The target is a response regulatory domain-containing protein from Mesonia.

Target sequence: MENKIKIFLVDDQQIANFIMKKVISTLAIDCEVIAFDKPKEALSALSENKPHLIFLDLNMPLINGWQFLEYMQDDQETKVVILTSSIDPVDEKKSKEFPQVIHYETKPPSKEKIKAIISREIK

The site centers on a largely hydrophobic helix bearing Ile15, Phe18, Ile19, Lys22 and Val23, bordered by loops carrying Gln13, Ser85, Ile87 and Lys107 through Pro109. The binder is a nanobody, numbered sequentially along its chain.

Starting design: QVQLVESGGGLVQAGGSLRLSCAASGSDSHIIIKGWYRQAPGKQRELVAAIDSDELDDYADSVKGRFTLSRDNAKNTVYLQMNSLKPEDTAVYYCNVIARRRYWGQGTQVTVSS

Modelled complex:
């Protein structure tokens, strides 16, 4: 099943990952979703799993989303969608410094937007 | 800032029902996810059920088919209807709300006797 999109959800808030898994399941897209509430575990899993797409929260304890992006910089093929509660335009501007980041979205992203993002990566 | 007031816990016989309530009040109007966790004695806190602002809900496998979330947006309240209760459901139940910040209630005890 090498055609499946593999997606990481990285958010320290277990409930956010729980709902996002459900949202993705309703899209009728054949994809594998792995949720991490500890960003260190997601980083350790990158080389083995080689996800196509990461939905990444910025505000996490210990390793925040910016540090996560720095730690994954050797992975040039995985694309990142930032999901954040922040409305601070400084954060969106900073996200453009990371070429892996393909989208910056405010929580909650619409179901239509999530579908569009994932569908683009299937092709 | 949001304050959460939990209610509806108590003692019930196995096979019985309870309805938990979590009323949210305060100034953080950007509430996006509401849910319930529980913690049984000697166990880690576990997610039970969650519902988002679009009313998409999901449940832990251990409670699927028995527990139902609903909400009253006018009262900023989420409910957990717990049916067919088992002794294994005995725990402190915590409301959790995600907005710009994360908010927790103080917990309400549910005890299911055989």
């Amino acid at each position: 099943m090498e055609n499946k999109i593999k997606i990481f959800l990285v958010d320290d808030q277990q409930i956010a990952n729980f709902i996002m898994k459900k949202v993705i399941s309703t899209l009728a897209i054949d994809c594998e979703v792995i949720a991490f509430d500890k960003p260190k575990e997601a980083l350790s899993a990158l080389s083995e799993n080689k996800p196509h797409l990461i939905f990444l929260d910025l505000n996490m304890p210990l390793i925040n989303g910016w540090q996560f992006l720095e730690y994954m910089q050797d992975d040039q093929e995985t694309k990142v969608v930032i999901l954040t509660s922040s409305i601070d335009p400084v954060d969106e501007k900073k996200s453009k410094e990371f070429p892996q980041v393909i989208h910056y979205e405010t929580k909650p992203p619409s179901k239509e937007k999530i579908k569009a993002i994932i569908s683009r990566e299937i092709k | 800032q949001v304050q959460l007031v939990e209610s509806g816990g108590g003692l019930v016989q196995a096979g019985g029902s309870l309805r938990l309530s979590c009323a949210a009040s305060g100034s953080d109007s950007h509430i996006i996810i509401k849910g319930w966790y529980r913690q049984a004695p000697g166990k880690q806190r576990e997610l039970v059920a969650a519902i988002d602002s679009d009313e998409l809900d999901d449940y832990a496998d251990s409670v699927k088919g028995r527990f139902t979330l609903s909400r009253d947006n006018a009262k900023n309240t989420v409910y957990l209807q717990m049916n067919s209760l088992k002794p294994e459901d005995t725990a402190v139940y915590y409301c959790n709300v995600i907005a710009r910040r994360r908010y927790w209630g103080q917990g309400t005890q549910v005890t299911v006797s055989s």

Each trial mutates the baseline, the best design so far. The structures are models, so every effect on binding is a prediction rather than a measurement.

## Trial 1: Two charged residues

D57R/R102Y changes the binder's Asp57, which grazes target Lys22, and Arg102, which forms a salt bridge with target Asp12 and a hydrogen bond with Gln13. The variant ranks far lower. It has no reliable pose, and neither mutation can be singled out.

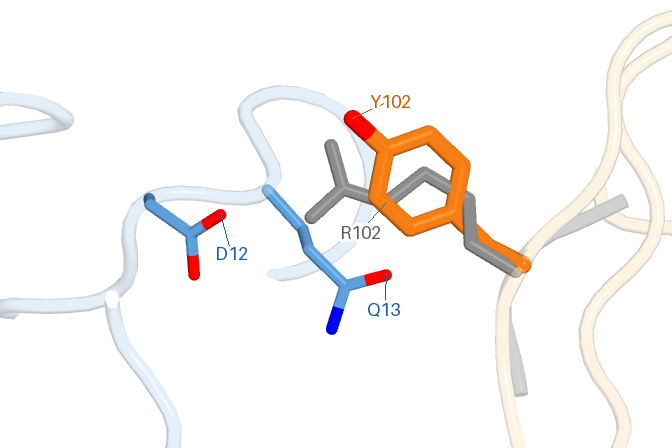
R102Y overlaid on the earlier pose near Asp12 and Gln13, with the old side chain gray, the new one orange and target residues blue. These views use one predicted model apiece and draw its polar contacts as dashes; the text counts only contacts that most of the models share.

## Trial 2: Acid to amide

D54N neutralizes a CDR2 aspartate that has no steady contact with the target. The modelled interface improves, and this becomes the baseline. Asn54 makes no steady contact here either, so contacts at this position don't explain the gain.

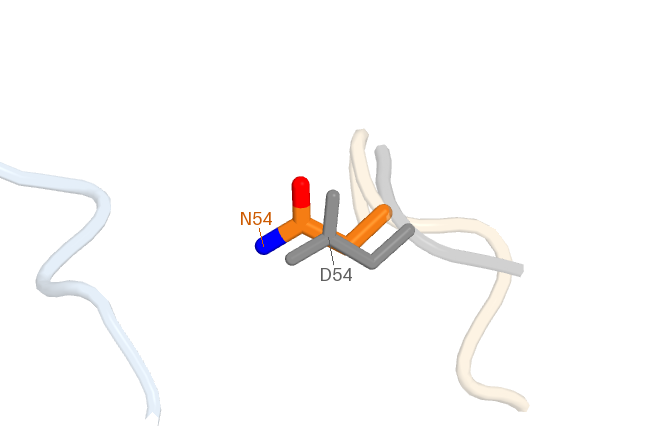
D54N, with no target residue close enough to draw.

## Trial 3: Facing Ile19

D52R replaces the binder's Asp52, which rests against target Ile19. The predicted effect is strongly negative. No dependable pose emerges, perhaps because arginine is too long to fit against the helix.

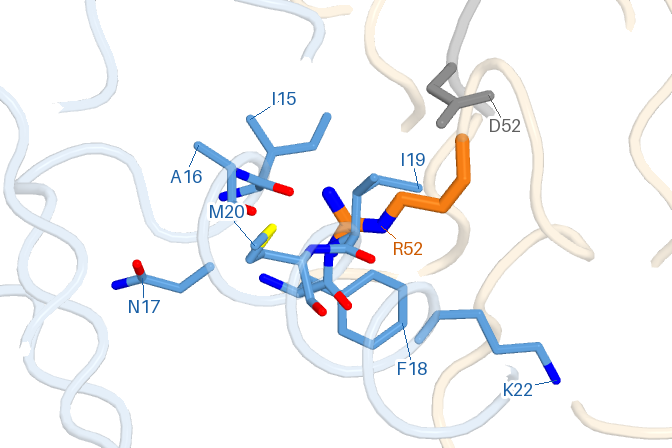
D52R overlaid on the earlier pose, beside the target stretch from Ile15 to Lys22.

## Trial 4: A CDR1 histidine

The binder's His30 hydrogen-bonds to the backbone of target Lys107. Its mutation, H30D, is expected to reduce affinity. Asp30 finds no stable partner, plausibly because a short carboxylate can neither reach as far nor donate a hydrogen bond.

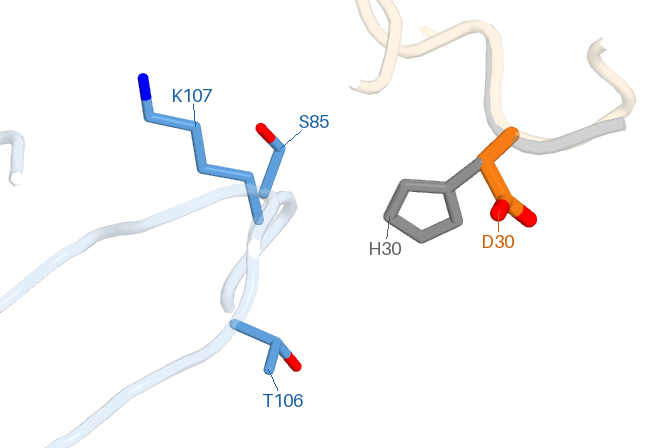
H30D near target Ser85, Thr106 and Lys107.

## Trial 5: Against Ile87

R100W puts tryptophan in place of a CDR3 arginine that lies against target Ile87. The modelled interface deteriorates sharply. Trp100 still meets Ile87, but the binder's His30 loses its hydrogen bond, suggesting that the rigid ring disturbs the neighboring fit.

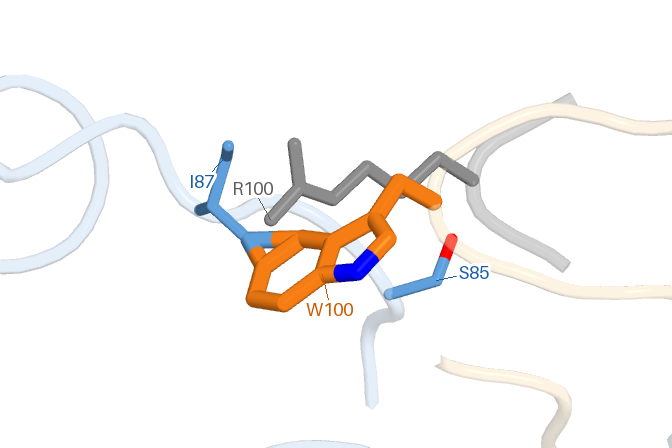
R100W beside target Ser85 and Ile87.

## Trial 6: Threonine, glycine and isoleucine

In S53T/D58G/R102I, the binder's Ser53 starts out brushing target Pro108, while Asp58 packs against Phe18 and Lys22. In this baseline, Arg102 pairs with target Asp12 and Asp57 and hydrogen-bonds to Gln13 and the Asn59 backbone.

The design ranks lower. Thr53 still brushes Pro108, Gly58 only grazes Phe18, Ile102 keeps just the packing on Gln13, and His30's bond disappears. Any of these losses could contribute.

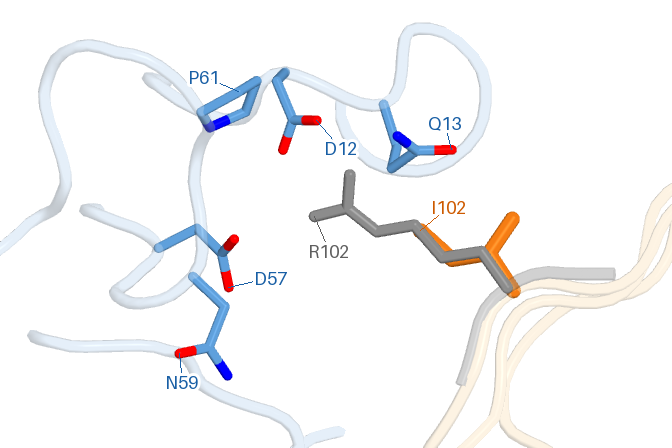
R102I among target Asp12, Gln13, Asp57, Asn59 and Pro61.

## Trial 7: Methionine, phenylalanine and asparagine

D52M/Y59F/R102N alters the binder's Asp52 on target Ile19, Tyr59 at the edge of Phe18, and Arg102 with its polar network. This variant is predicted to bind much more weakly, and its pose is uncertain. A longer residue at 52 is again a suspect, though not an isolated one.

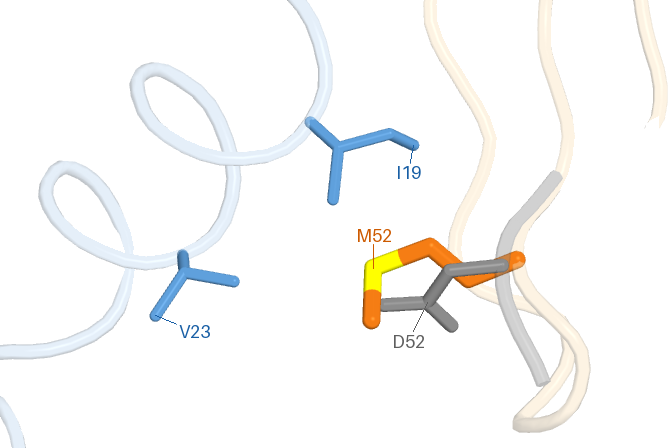
D52M near target Ile19 and Val23.

## Trial 8: Charges facing the helix

K34M/D57T/D58A neutralizes the binder's Lys34, which grazes target Ile15, Asp57, which grazes Lys22, and Asp58, which packs on Phe18 and Lys22. The combination is expected to enhance affinity and becomes the baseline.

Met34, Thr57 and Ala58 keep the same contacts. Neutral side chains may be cheaper to bury against a hydrophobic helix because they shed water more easily, but the credit belongs to the set.

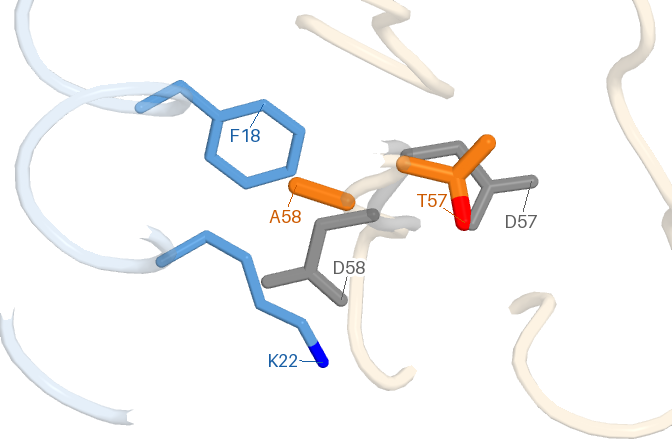
D58A and D57T beside target Phe18 and Lys22.

## Trial 9: Neighboring arginines

R101G/R102E replaces the binder's Arg101, which has no steady contact, and Arg102, the partner of target Asp12 and Asp57. The predicted effect is positive, and both mutations are carried forward.

Gly101 makes no steady contact and Glu102 merely brushes Gln13, so the salt bridges prove dispensable. Elsewhere, binder Ile32 gains packing on target Ser85, Leu47 on Gln14, and Asp52 on Pro108. The nanobody may be settling more snugly onto the site.

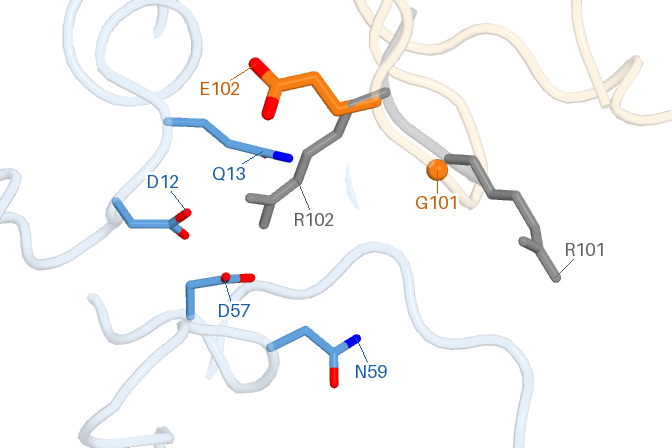
R102E and R101G near target Asp12, Gln13, Asp57 and Asn59.

## Trial 10: Smaller side chains

I32V/I51T/R100S trims the binder's Ile32, which sits on target Ser85, Lys107 and Pro108, Ile51, which skims Ile19, and Arg100 on Ile87. The variant ranks far lower.

It docks differently, with Val32 on target Lys22 and Thr26, Thr51 grazing Phe18, and Ser100 near Lys111 and Glu112. The larger residues probably helped anchor the nanobody to the target's loops.

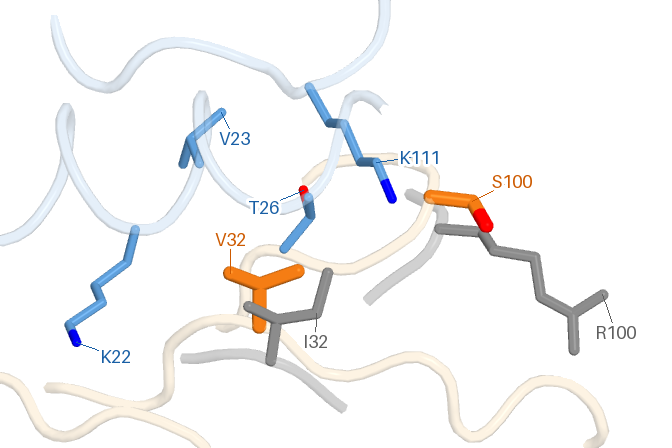
I32V and R100S, with the old binder overlaid on the new pose, near target Lys22, Val23, Thr26 and Lys111.

## Trial 11: Two CDR3 contacts

I98T/R100F changes the binder's Ile98, which packs against target Gln13 and Ile15, and Arg100 on Ile87. A large drop in affinity is expected.

In a different pose, Thr98 loosely meets target Val23, Pro108, Pro109 and Lys111, while Phe100 makes a backbone hydrogen bond with Glu112. That bond apparently cannot replace the original packing.

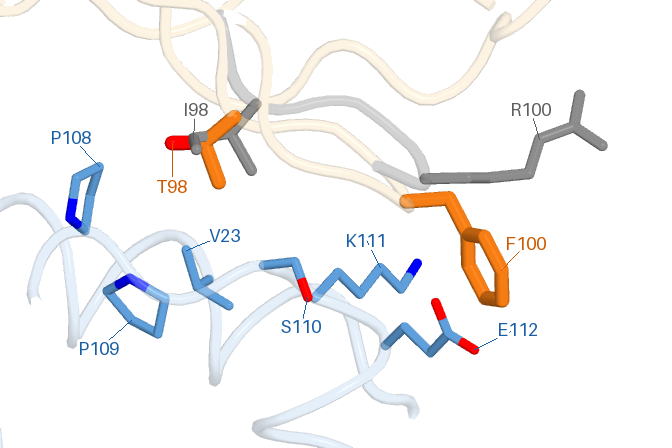
I98T and R100F, with the old binder overlaid on the new pose, near target Val23 and Pro108 through Glu112.

## Trial 12: A mutation in each CDR

I33F/L56R/E102G replaces the binder's Ile33, which covers target Ile15, Ala16 and Ile19, Leu56 on Lys22 and Val23, and Glu102 beside Gln13. The modelled interface deteriorates badly.

The pose shifts, placing Phe33 on target Phe18, Ile19, Lys22 and Val23, while Arg56 only grazes Phe18 and Gly102 grazes Ser110. Binder Tyr37 loses Ile15, and Ile32 loses Pro108. Added bulk at 33 or charge at 56 may push the nanobody out of register.

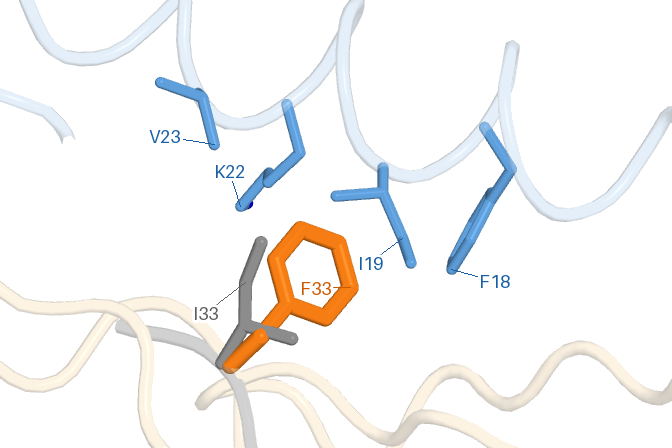
I33F, with the old binder overlaid on the new pose, against target Phe18, Ile19, Lys22 and Val23.

## Trial 13: Glutamate, phenylalanine and threonine

D52E/Y59F/I98T involves the binder's Asp52 on target Ile19 and Pro108, Tyr59 beside Phe18, and Ile98 on Gln13 and Ile15. It is predicted to bind more weakly.

Glu52 loses Pro108, Phe59 still skims Phe18, and Thr98 trades its packing for a hydrogen bond to Gln13. Binder Leu56 also leaves Lys22. New contacts from Ala58 to target Ile19 and Glu102 to Gln13 seem insufficient compensation.

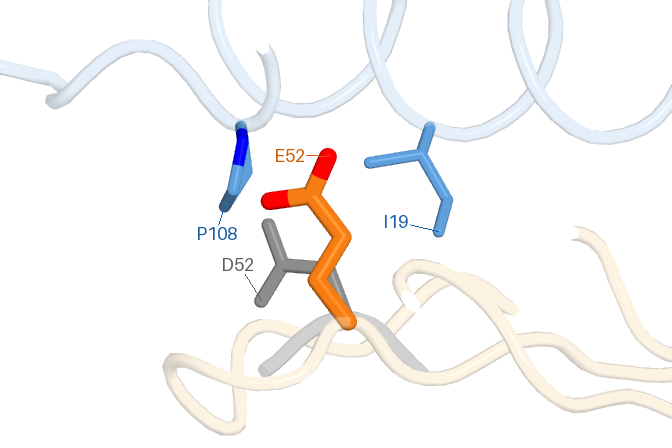
D52E near target Ile19 and Pro108.

## Trial 14: Beside Ile15

N96Y enlarges a CDR3 asparagine that lightly touches target Ile15. The design ranks much lower. Tyr96 does pack on Ile15, but binder Tyr37 loses its hydrogen bond to that residue's backbone, and Glu102, now bonded to Gln13, approaches the like-charged target Asp12. The ring probably crowds an already fitted spot.

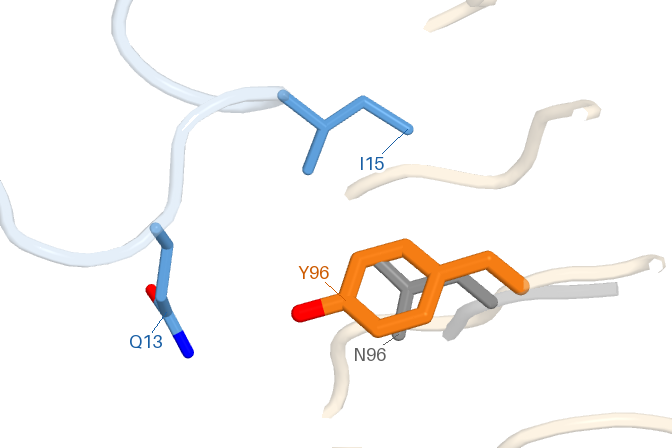
N96Y beside target Gln13 and Ile15.

## Trial 15: Beside Phe18

Y59E swaps a binder tyrosine that skims target Phe18 for an acid. The predicted effect is essentially neutral, so the baseline stays. Glu59 touches Phe18 just as lightly, suggesting a tolerant edge position.

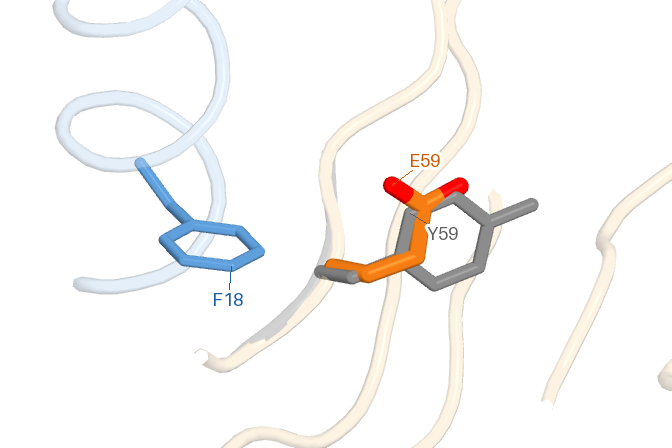
Y59E near target Phe18.

## Trial 16: Methionines and a serine

S53M/I98M/E102S changes the binder's Ser53 near target Pro108, Ile98 on Gln13 and Ile15, and Glu102 near Gln13. The variant ranks about level and is not adopted.

Met53 packs on Pro108, Met98 adds Ala16, and Ser102 hydrogen-bonds to Gln13. However, binder Ile32 loses Ser85 and Asp52 loses Pro108, so the gains and losses may cancel.

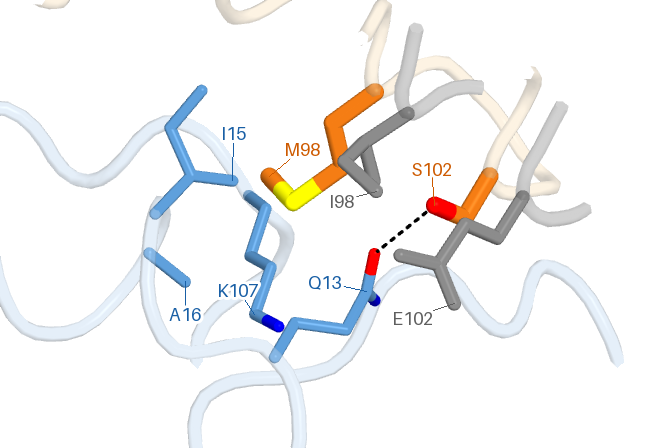
I98M and E102S near target Gln13, Ile15, Ala16 and Lys107.

## What this target wants

The best design comes from trial 9 and carries K34M/D54N/D57T/D58A/R101G/R102E. It ranks far above the start, with a confidently modelled interface in which Asn54 now hydrogen-bonds to the backbone of target Pro109.

Final design: QVQLVESGGGLVQAGGSLRLSCAASGSDSHIIIMGWYRQAPGKQRELVAAIDSNELTAYADSVKGRFTLSRDNAKNTVYLQMNSLKPEDTAVYYCNVIARGEYWGQGTQVTVSS

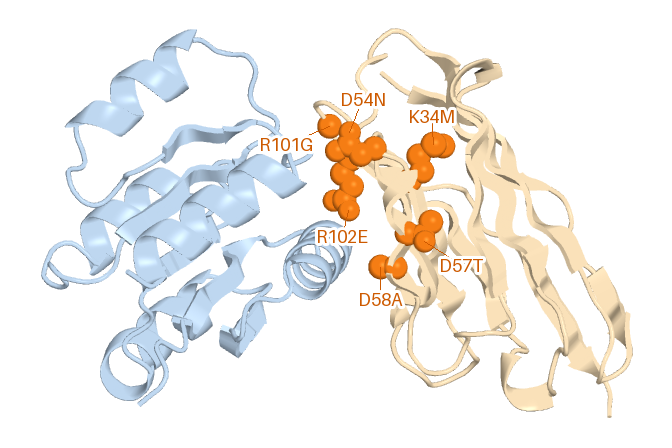
The final complex, with the target pale blue, the binder pale orange and side chains that differ from the start as orange spheres.

The predictions favor closely fitted, mostly nonpolar coverage of the target's helix. Binder Ile33, Leu47, Ala50 and Ile98 cover Ile15 and its neighbors, Leu56 and Ala58 meet Lys22, and Tyr37 bonds to the Ile15 backbone. On the target's loops, the models favor keeping binder Ile32 against Ser85, Lys107 and Pro108, and Arg100 against Ile87.

They also favor short side chains at binder positions 52 and 96, a hydrophobic one at 98, histidine over aspartate at 30, and neutral residues at 54 and, as a group, at 34, 57 and 58. Position 59 appears tolerant, and 102 needs no salt bridge. Avoid lengthening 52, putting a ring at 96 or 100, or buying a new contact at the cost of the existing fit around target Ile15.